# Replacements in a nanobody against a Nitrosopumilales response regulator

The target is a response regulator from Nitrosopumilales, possibly a single domain of it.

Target sequence: MNSQSSSSQITAIIIDDDKGITTVFREYLQIHGITTLGIGHDGKSAVELYQKTKPDIVFLDVIMQDYDGFYGLEKIKQFDPNAQVIMVTADITRDTHDRLVSLGANMIIHKPFEIEEILMVINRITQLEVIHN

Starting nanobody, numbered sequentially along the chain: QVQLQESGGGLVQAGGSLRLSCAASGRISSDAAMGWFRQAPGTEREFVAAISRKYGTTYYADSVKGRFTISIDKAKNTVYLQMNSLKPEDTAVYYCAAFELDDDGVVTNYWGQGTQVTVSS

Co-folded model of the target and the binder:
């Protein structure tokens, strides 16, 4: 039986200081039916975009100038404890992992990664939210 | 404005190699990414590879990882896709793309006209 609920389009924001790559990810997500509601390049814009757009998913890079991903994660979770925030980092240290977990990160992707990992993480999060897509 | 011109497509036997080139005319931001997408008849356009101009970071689709290599020559404003161990399922029109985010937060995608790659068994 292939009955599935009428799905709303999954929405995301992408926060990474590598501006060109964020637009590649936006294009990739769009091809797969995921709408990008905003793109930002630091933790402050992450908070502002989350408050403005209320996306289903946040992709948030950890290492950024001035307002980093720890700042963005903490402030987003303070604003909305139910936010689904996927952290992206090249830092594989235990300290960074533990800090992200303590701040409420929902998933952590380590660089380098294959582009399809973005979809796999989205599917894991949305399956935890009860879906048949 | 930026114009992208692909070259290097053609007919090749399975197991063979091709190298695609994409020359960009005009000014591309140092922050831009460049890459390749492909589309076979009756399918949606799919991601192949991308490279960050600023950081040199590369990303690949799983189906091409280990067989394809993206690279960039910033001085020539040209991105390359080296395609090895080609399979019939790699047959598609390959599109070069450039991706910019301007100072106003506006995303601009530039696309080439595409070059046909045909891999025969």
């Amino acid at each position: 039986m292939n009955s599935q609920s009428s799905s709303s389009q999954i929405t995301a924001i992408i926060i990474d200081d590598d501006k060109g790559i964020t637009t590649v990810f936006r294009e990739y997500l769009q091809i797969h039916g995921i709408t990008t509601l905003g793109i930002g390049h630091d933790g402050k814009s992450a908070v502002e975009l989350y408050q403005k757009t209320k996306p289903d998913i946040v992709f948030l890079d950890v290492i950024m100038q001035d307002y980093d991903g720890f700042y963005g994660l903490e402030k987003i979770k303070q604003f909305d404890p139910n936010a689904q925030v996927i952290m992206v980092t090249a830092d594989i240290t235990r300290d960074t992992h533990d800090r992200l977990v303590s701040l409420g990160a929902n998933m952590i992707i380590h660089k380098p990664f294959e582009i399809e990992e973005i979809l796999m993480v989205i599917n894991r999060i949305t399956q935890l939210e009860v879906i048949h897509n | 404005q930026v114009q992208l011109q692909e070259s290097g497509g053609g007919l090749v036997q399975a197991g063979g190699s091709l190298r695609l080139s994409c020359a960009a005319s005009g000014r591309i931001s140092s922050d831009a990414a460049m890459g390749w997408f492909r589309q076979a008849p009756g399918t949606e356009r799919e991601f192949v590879a991308a490279i960050s101009r600023k950081y040199g970071t590369t990303y690949y689709a799983d189906s091409v990882k280990g067989r394809f290599t993206i690279s960039i020559d910033k001085a020539k404003n040209t991105v390359y896709l080296q395609m090895n161990s080609l399979k019939p399922e790699d047959t598609a029109v390959y599109y070069c793309a450039a991706f910019e985010l301007d100072d106003d937060g506006v995303v601009t995608n530039y696309w080439g006209q595409g070059t046909q790659v045909t891999v025969s068994s």

All structures here, and all verdicts on whether binding rises, falls or stays level, are computed rather than measured.

## E100N

Q: The binder's E100, in CDR3, only grazes target T23. With E100N, would the binder be predicted to hold the target more firmly?

A: Yes, more firmly, and this mutant becomes the best design so far. N100 has no lasting contact with the target, so contacts do not explain the gain. Removing a negative charge may help near a surface that carries several acidic residues.

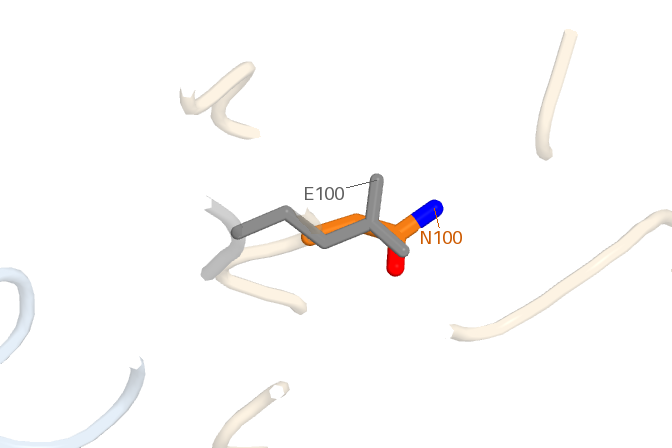
E100N, with no target residue close enough to draw; in close-ups the old side chain is gray, the new one orange and target residues blue. Dashes in these pictures mark polar contacts in a single prediction; the description keeps to bonds found in a majority of the models.

## Y59L

Q: In CDR2, Y59 lies against the target's hydrophobic I21, F25 and F113. If we swap in Y59L, does the predicted hold change?

A: Not really, and Y59 stays. Leucine keeps target I21 and F113, trading F25 for V24 and I115. Elsewhere, binder T57 gains a hydrogen bond to target D18 and contact with I21, and binder S52 meets G20. Binder A33 loses I21, and Y55 loses a hydrogen bond to target D17. The patch seems to accept either hydrophobic side chain, with gains and losses balancing.

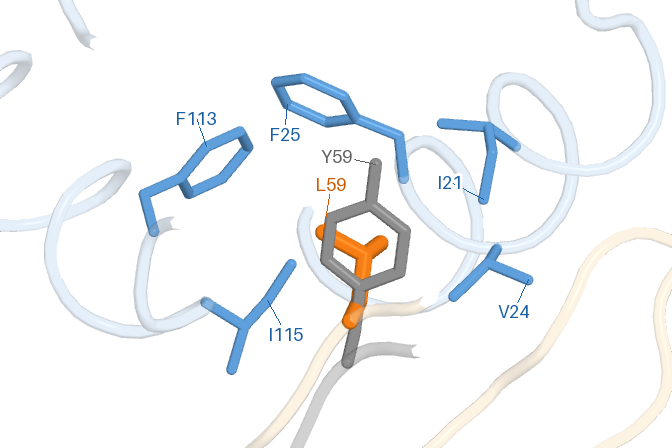
Y59L with target I21, V24, F25, F113 and I115.

## F99W

Q: F99, in CDR3, rests on T23, V24 and E27 of a target helix. Would ordering F99W give me a better predicted binder than I have now?

A: No, a far worse one, so F99 is kept. The mutant cannot be placed reliably on the target. Tryptophan's larger double ring may not fit the space that phenylalanine fills.

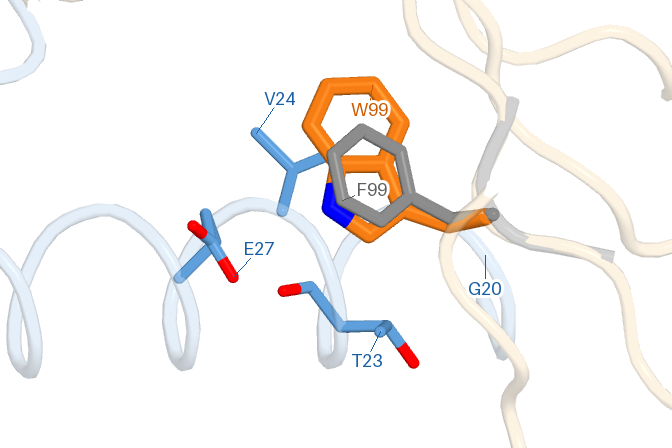
F99W, laid onto the earlier design's pose, with target G20, T23, V24 and E27.

## L101I

Q: L101, also in CDR3, contacts target K19. Does L101I make the predicted binder better or worse?

A: Better, and it joins E100N in the best design so far. I101 keeps the contact with K19 and also reaches target T23. Isoleucine branches closer to the backbone than leucine, which probably sets its hydrophobic bulk more snugly against this part of the helix.

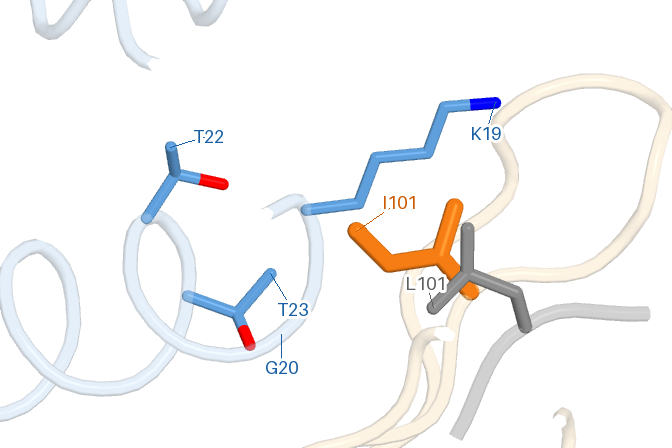
L101I with target K19, G20, T22 and T23.

## Y55N

Q: Y55, in CDR2, leans on D18 in an acidic target loop. Is the Y55N mutant expected to hold on as well as the best design so far?

A: No, less well, and Y55 remains. N55 hardly reaches D18. Binder K54 gains a hydrogen bond to the backbone of target D17, but that apparently cannot make up for losing the broad surface of the ring.

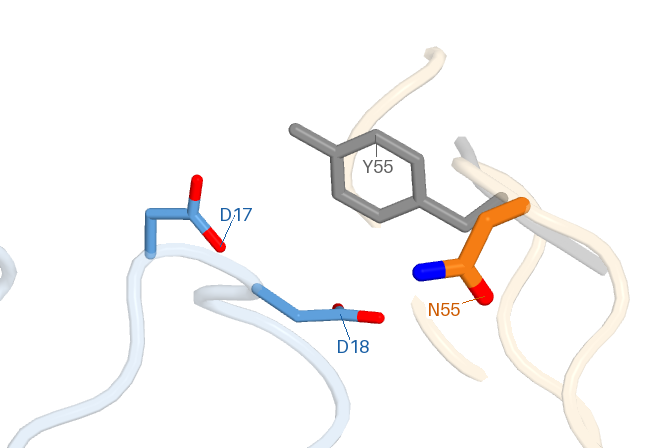
Y55N with target D17 and D18.

## T57S

Q: T57, in CDR2, has no consistent target contact in the best design so far. Is the T57S mutant predicted to be the better binder?

A: No, it is predicted to be comparable and is not carried forward. S57 just brushes target D18. Serine keeps the hydroxyl and drops a methyl group, which seems to matter little at the edge of the interface.

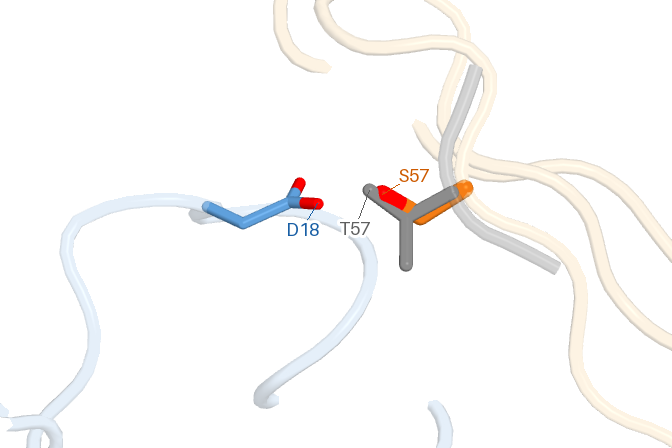
T57S with target D18.

## S52T

Q: S52, in CDR2, forms a hydrogen bond with target D18 and sits against I21. With S52T, would the modelled hold be firmer?

A: No, much weaker, so S52 stays. T52 keeps the hydrogen bond and presses against target D18, G20 and I21, while binder Y59 gains I115. However, binder A33 loses target I21, W111 loses E27, and Y60 loses its backbone hydrogen bond with I115. The extra methyl group probably crowds a tight spot and shifts the whole binder, so more local contact need not mean a better fit.

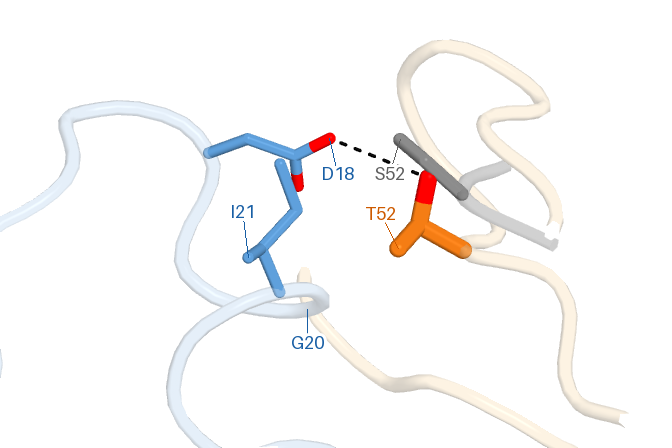
S52T with target D18, G20 and I21.

## Y55L

Q: Y55L puts an aliphatic side chain where the binder's tyrosine ring meets target D18. Does the predicted hold change?

A: Yes, it weakens, and the replacement is dropped. L55 still lies against D18. Binder T57 gains a hydrogen bond to D18 and contact with target I21, while A33 loses I21. Hydrophobic bulk alone seems insufficient here: leucine lacks both the flat ring and the hydroxyl that can bond to target D17.

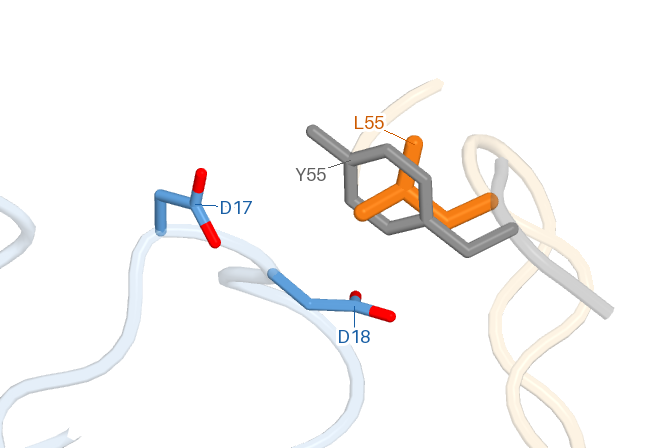
Y55L with target D17 and D18.

## A33T

Q: A33, in CDR1, nestles against G20 and I21 of the target helix. Would ordering A33T give me a better predicted binder?

A: No, a far worse one, and alanine is retained. The modelling finds no dependable arrangement for the complex. Glycine has no side chain, so the binder can approach the helix closely at G20, and a branched threonine probably obstructs that approach.

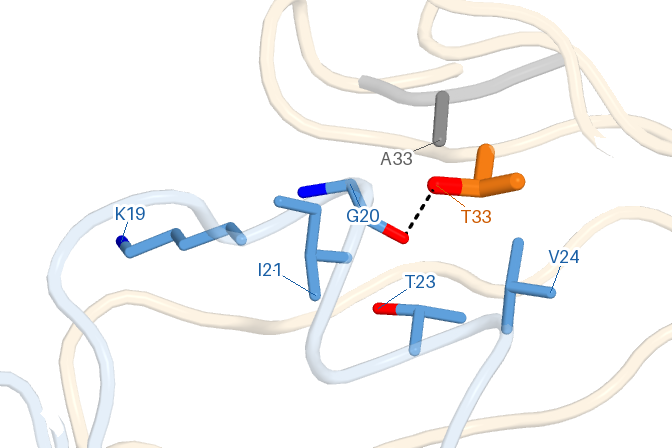
A33T with target K19, G20, I21, T23 and V24.

## D31N

Q: In the best design so far, the binder's D31 in CDR1 touches target K19, forms a salt bridge with it, and makes a backbone-to-backbone hydrogen bond with G20. Does D31N make the predicted binder better or worse?

A: Much worse, so D31 is kept. N31 preserves the contact with K19 and the backbone bond, but the salt bridge is gone. Since asparagine is nearly the same shape as aspartate, the missing negative charge is the likely cause.

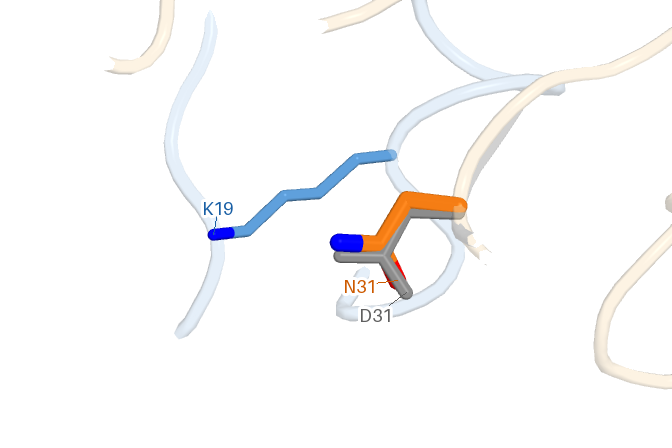
D31N with target K19.

## F99V

Q: F99V shrinks the binder side chain that covers target T23, V24 and E27. Is this mutant expected to hold on as well as before?

A: No, far less well, and it is set aside. No trustworthy binding position emerges. Valine is hydrophobic but probably too short to span this stretch of helix. Together with F99W, this suggests that the site is particular about size and shape.

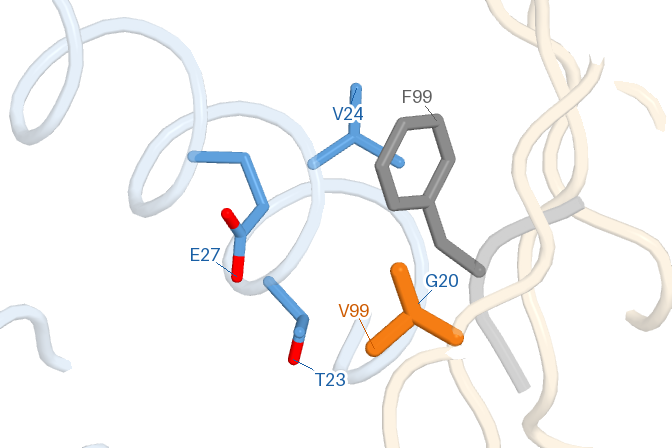
F99V with target G20, T23, V24 and E27.

## Y55R

Q: Y55R brings a positive charge to the binder position that rests on target D18. Is this mutant predicted to be the better binder?

A: No, it is predicted to be far worse, and Y55 stays. R55 forms a salt bridge with target D17 and still contacts D18, so the contacts do not explain the loss. As with asparagine and leucine, the absence of tyrosine's rigid ring may be what counts.

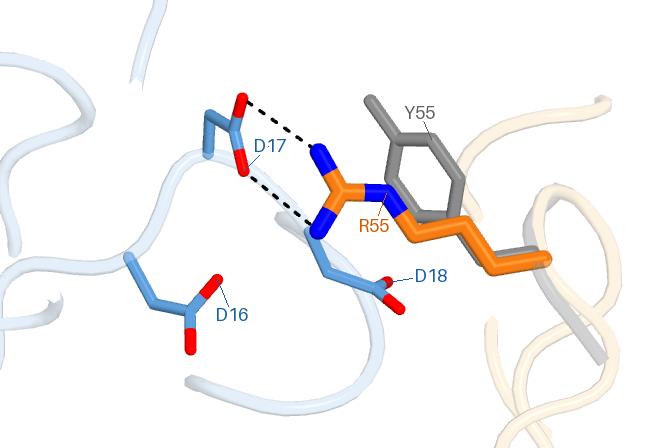
Y55R with target D16, D17 and D18.

## Y59R

Q: The binder's Y59 covers target I21, F25 and F113. With Y59R, would the predicted hold be firmer?

A: No, far weaker, and the replacement is not kept. The binder's placement on the target becomes uncertain. Leucine is tolerated here, so losing the ring is unlikely to be the whole reason. More probably, burying a charged group against a hydrophobic patch is too costly.

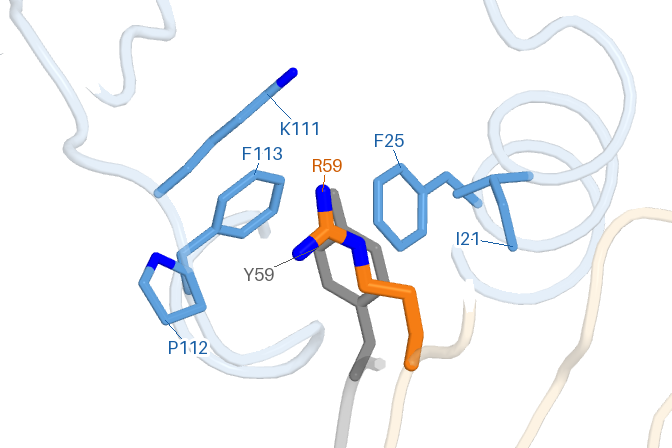
Y59R with target I21, F25, K111, P112 and F113.

## F99R

Q: The binder's F99 touches the acidic target residue E27 as well as T23 and V24. If we swap in F99R, does the modelled hold change?

A: Yes, it drops sharply, so F99 remains. The modelling cannot settle on a bound arrangement. Arginine could in principle pair with E27, but like tryptophan and valine it probably fails to match the fit of the phenyl ring against the helix.

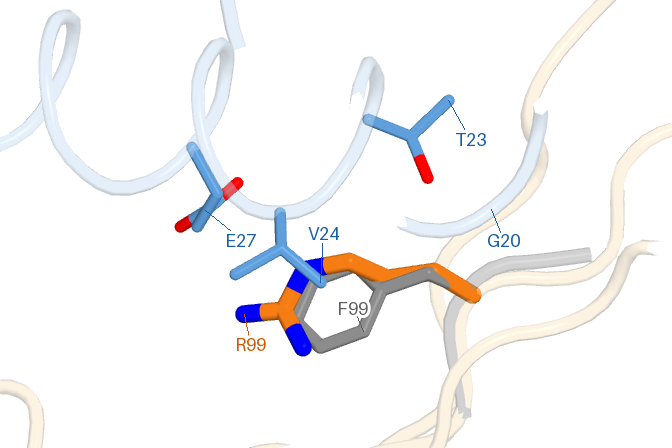
F99R, laid onto the earlier design's pose, with target G20, T23, V24 and E27.

## A32Q

Q: A32, in CDR1, makes only faint contact with target G20. Would ordering A32Q give me a better predicted binder?

A: No, a worse one, and A32 stays. Q32 touches G20 just as faintly, so the contacts offer no explanation. The longer side chain may disturb the loop that positions its neighbours, binder D31 and A33.

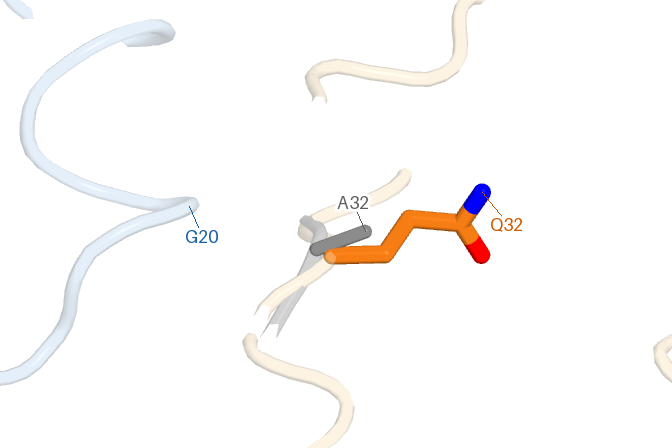
A32Q with target G20.

## S52H

Q: S52H puts a ring in place of the binder serine that bonds to target D18 and touches I21. Is the result a better or a worse predicted binder?

A: A much worse one, which is not carried forward. The structure of its complex cannot be predicted with confidence. Histidine can form hydrogen bonds, but it is probably too bulky for a space where even threonine fares badly.

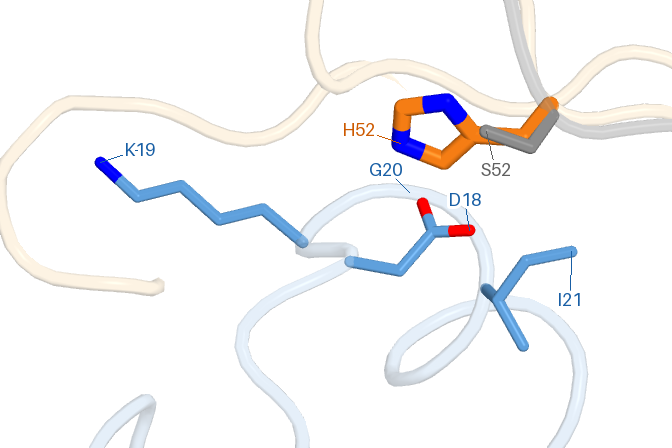
S52H, laid onto the earlier design's pose, with target D18, K19, G20 and I21.

## V107P

Q: V107, in CDR3, lies against target T23. Is the V107P mutant expected to hold on as well as the best design so far?

A: Yes, and even better, so V107P is carried forward with E100N+L101I. P107 only skims target T23 and R26, so direct contact does not account for the gain. Proline restricts the backbone and may steady CDR3 in a shape that suits the target.

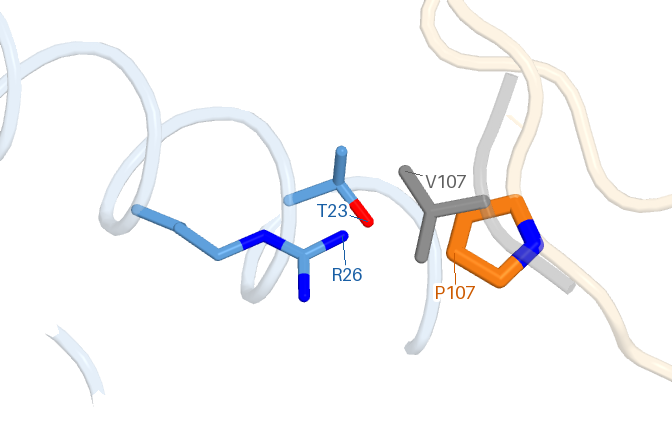
V107P with target T23 and R26.

## S52N

Q: S52N offers an amide in place of the binder hydroxyl that bonds to target D18, beside I21. Is this mutant predicted to be the better binder?

A: No, it is predicted to be far worse, and S52 stays. It has no reliably modelled position on the target. Threonine, histidine and asparagine can all form hydrogen bonds, yet all are larger than serine, which points to lack of room as the shared problem.

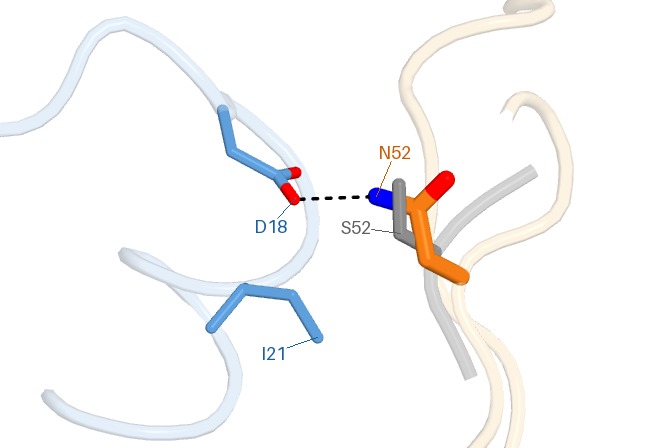
S52N with target D18 and I21.

## The resulting design

The best design overall is E100N+L101I+V107P, with all its replacements in CDR3. It is predicted to bind far better than the starting nanobody, and its interface is modelled with confidence.

Final sequence: QVQLQESGGGLVQAGGSLRLSCAASGRISSDAAMGWFRQAPGTEREFVAAISRKYGTTYYADSVKGRFTISIDKAKNTVYLQMNSLKPEDTAVYYCAAFNIDDDGVPTNYWGQGTQVTVSS

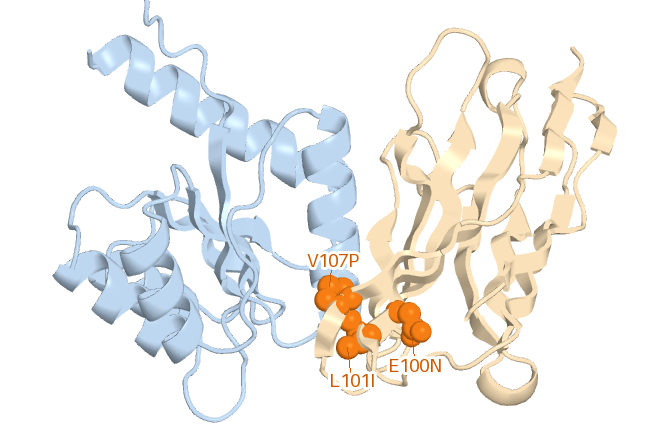
The whole final complex, with the target pale blue, the binder pale orange and the side chains that differ from the start as orange spheres.

## What this target wants

Against the target helix around G20 to E27, the predictions favor a close fit: alanine at binder position 33, serine at 52 to bond with target D18, and phenylalanine at 99. Binder position 59 needs a hydrophobic side chain, tyrosine or leucine, for the patch around target I21 and F113. Tyrosine is preferred at 55, beside target D17 and D18. Aspartate is preferred at 31, beside target K19, although their salt bridge does not appear in every model. In CDR3, the predictions also favor neutral asparagine at 100, isoleucine at 101 and proline at 107.

The framework contributes too, though no replacement tests it. Binder F37, F47 and W111 together cover target V24, E27, Y28, I31 and I115, while binder Y60, D62 and K65 engage target E114 to E116.

The predictions argue against extra bulk at binder positions 32, 33 and 52, against resizing F99, and against neutralizing D31. They also disfavor arginine at 55, 59 and 99, even where an acidic target residue lies within reach.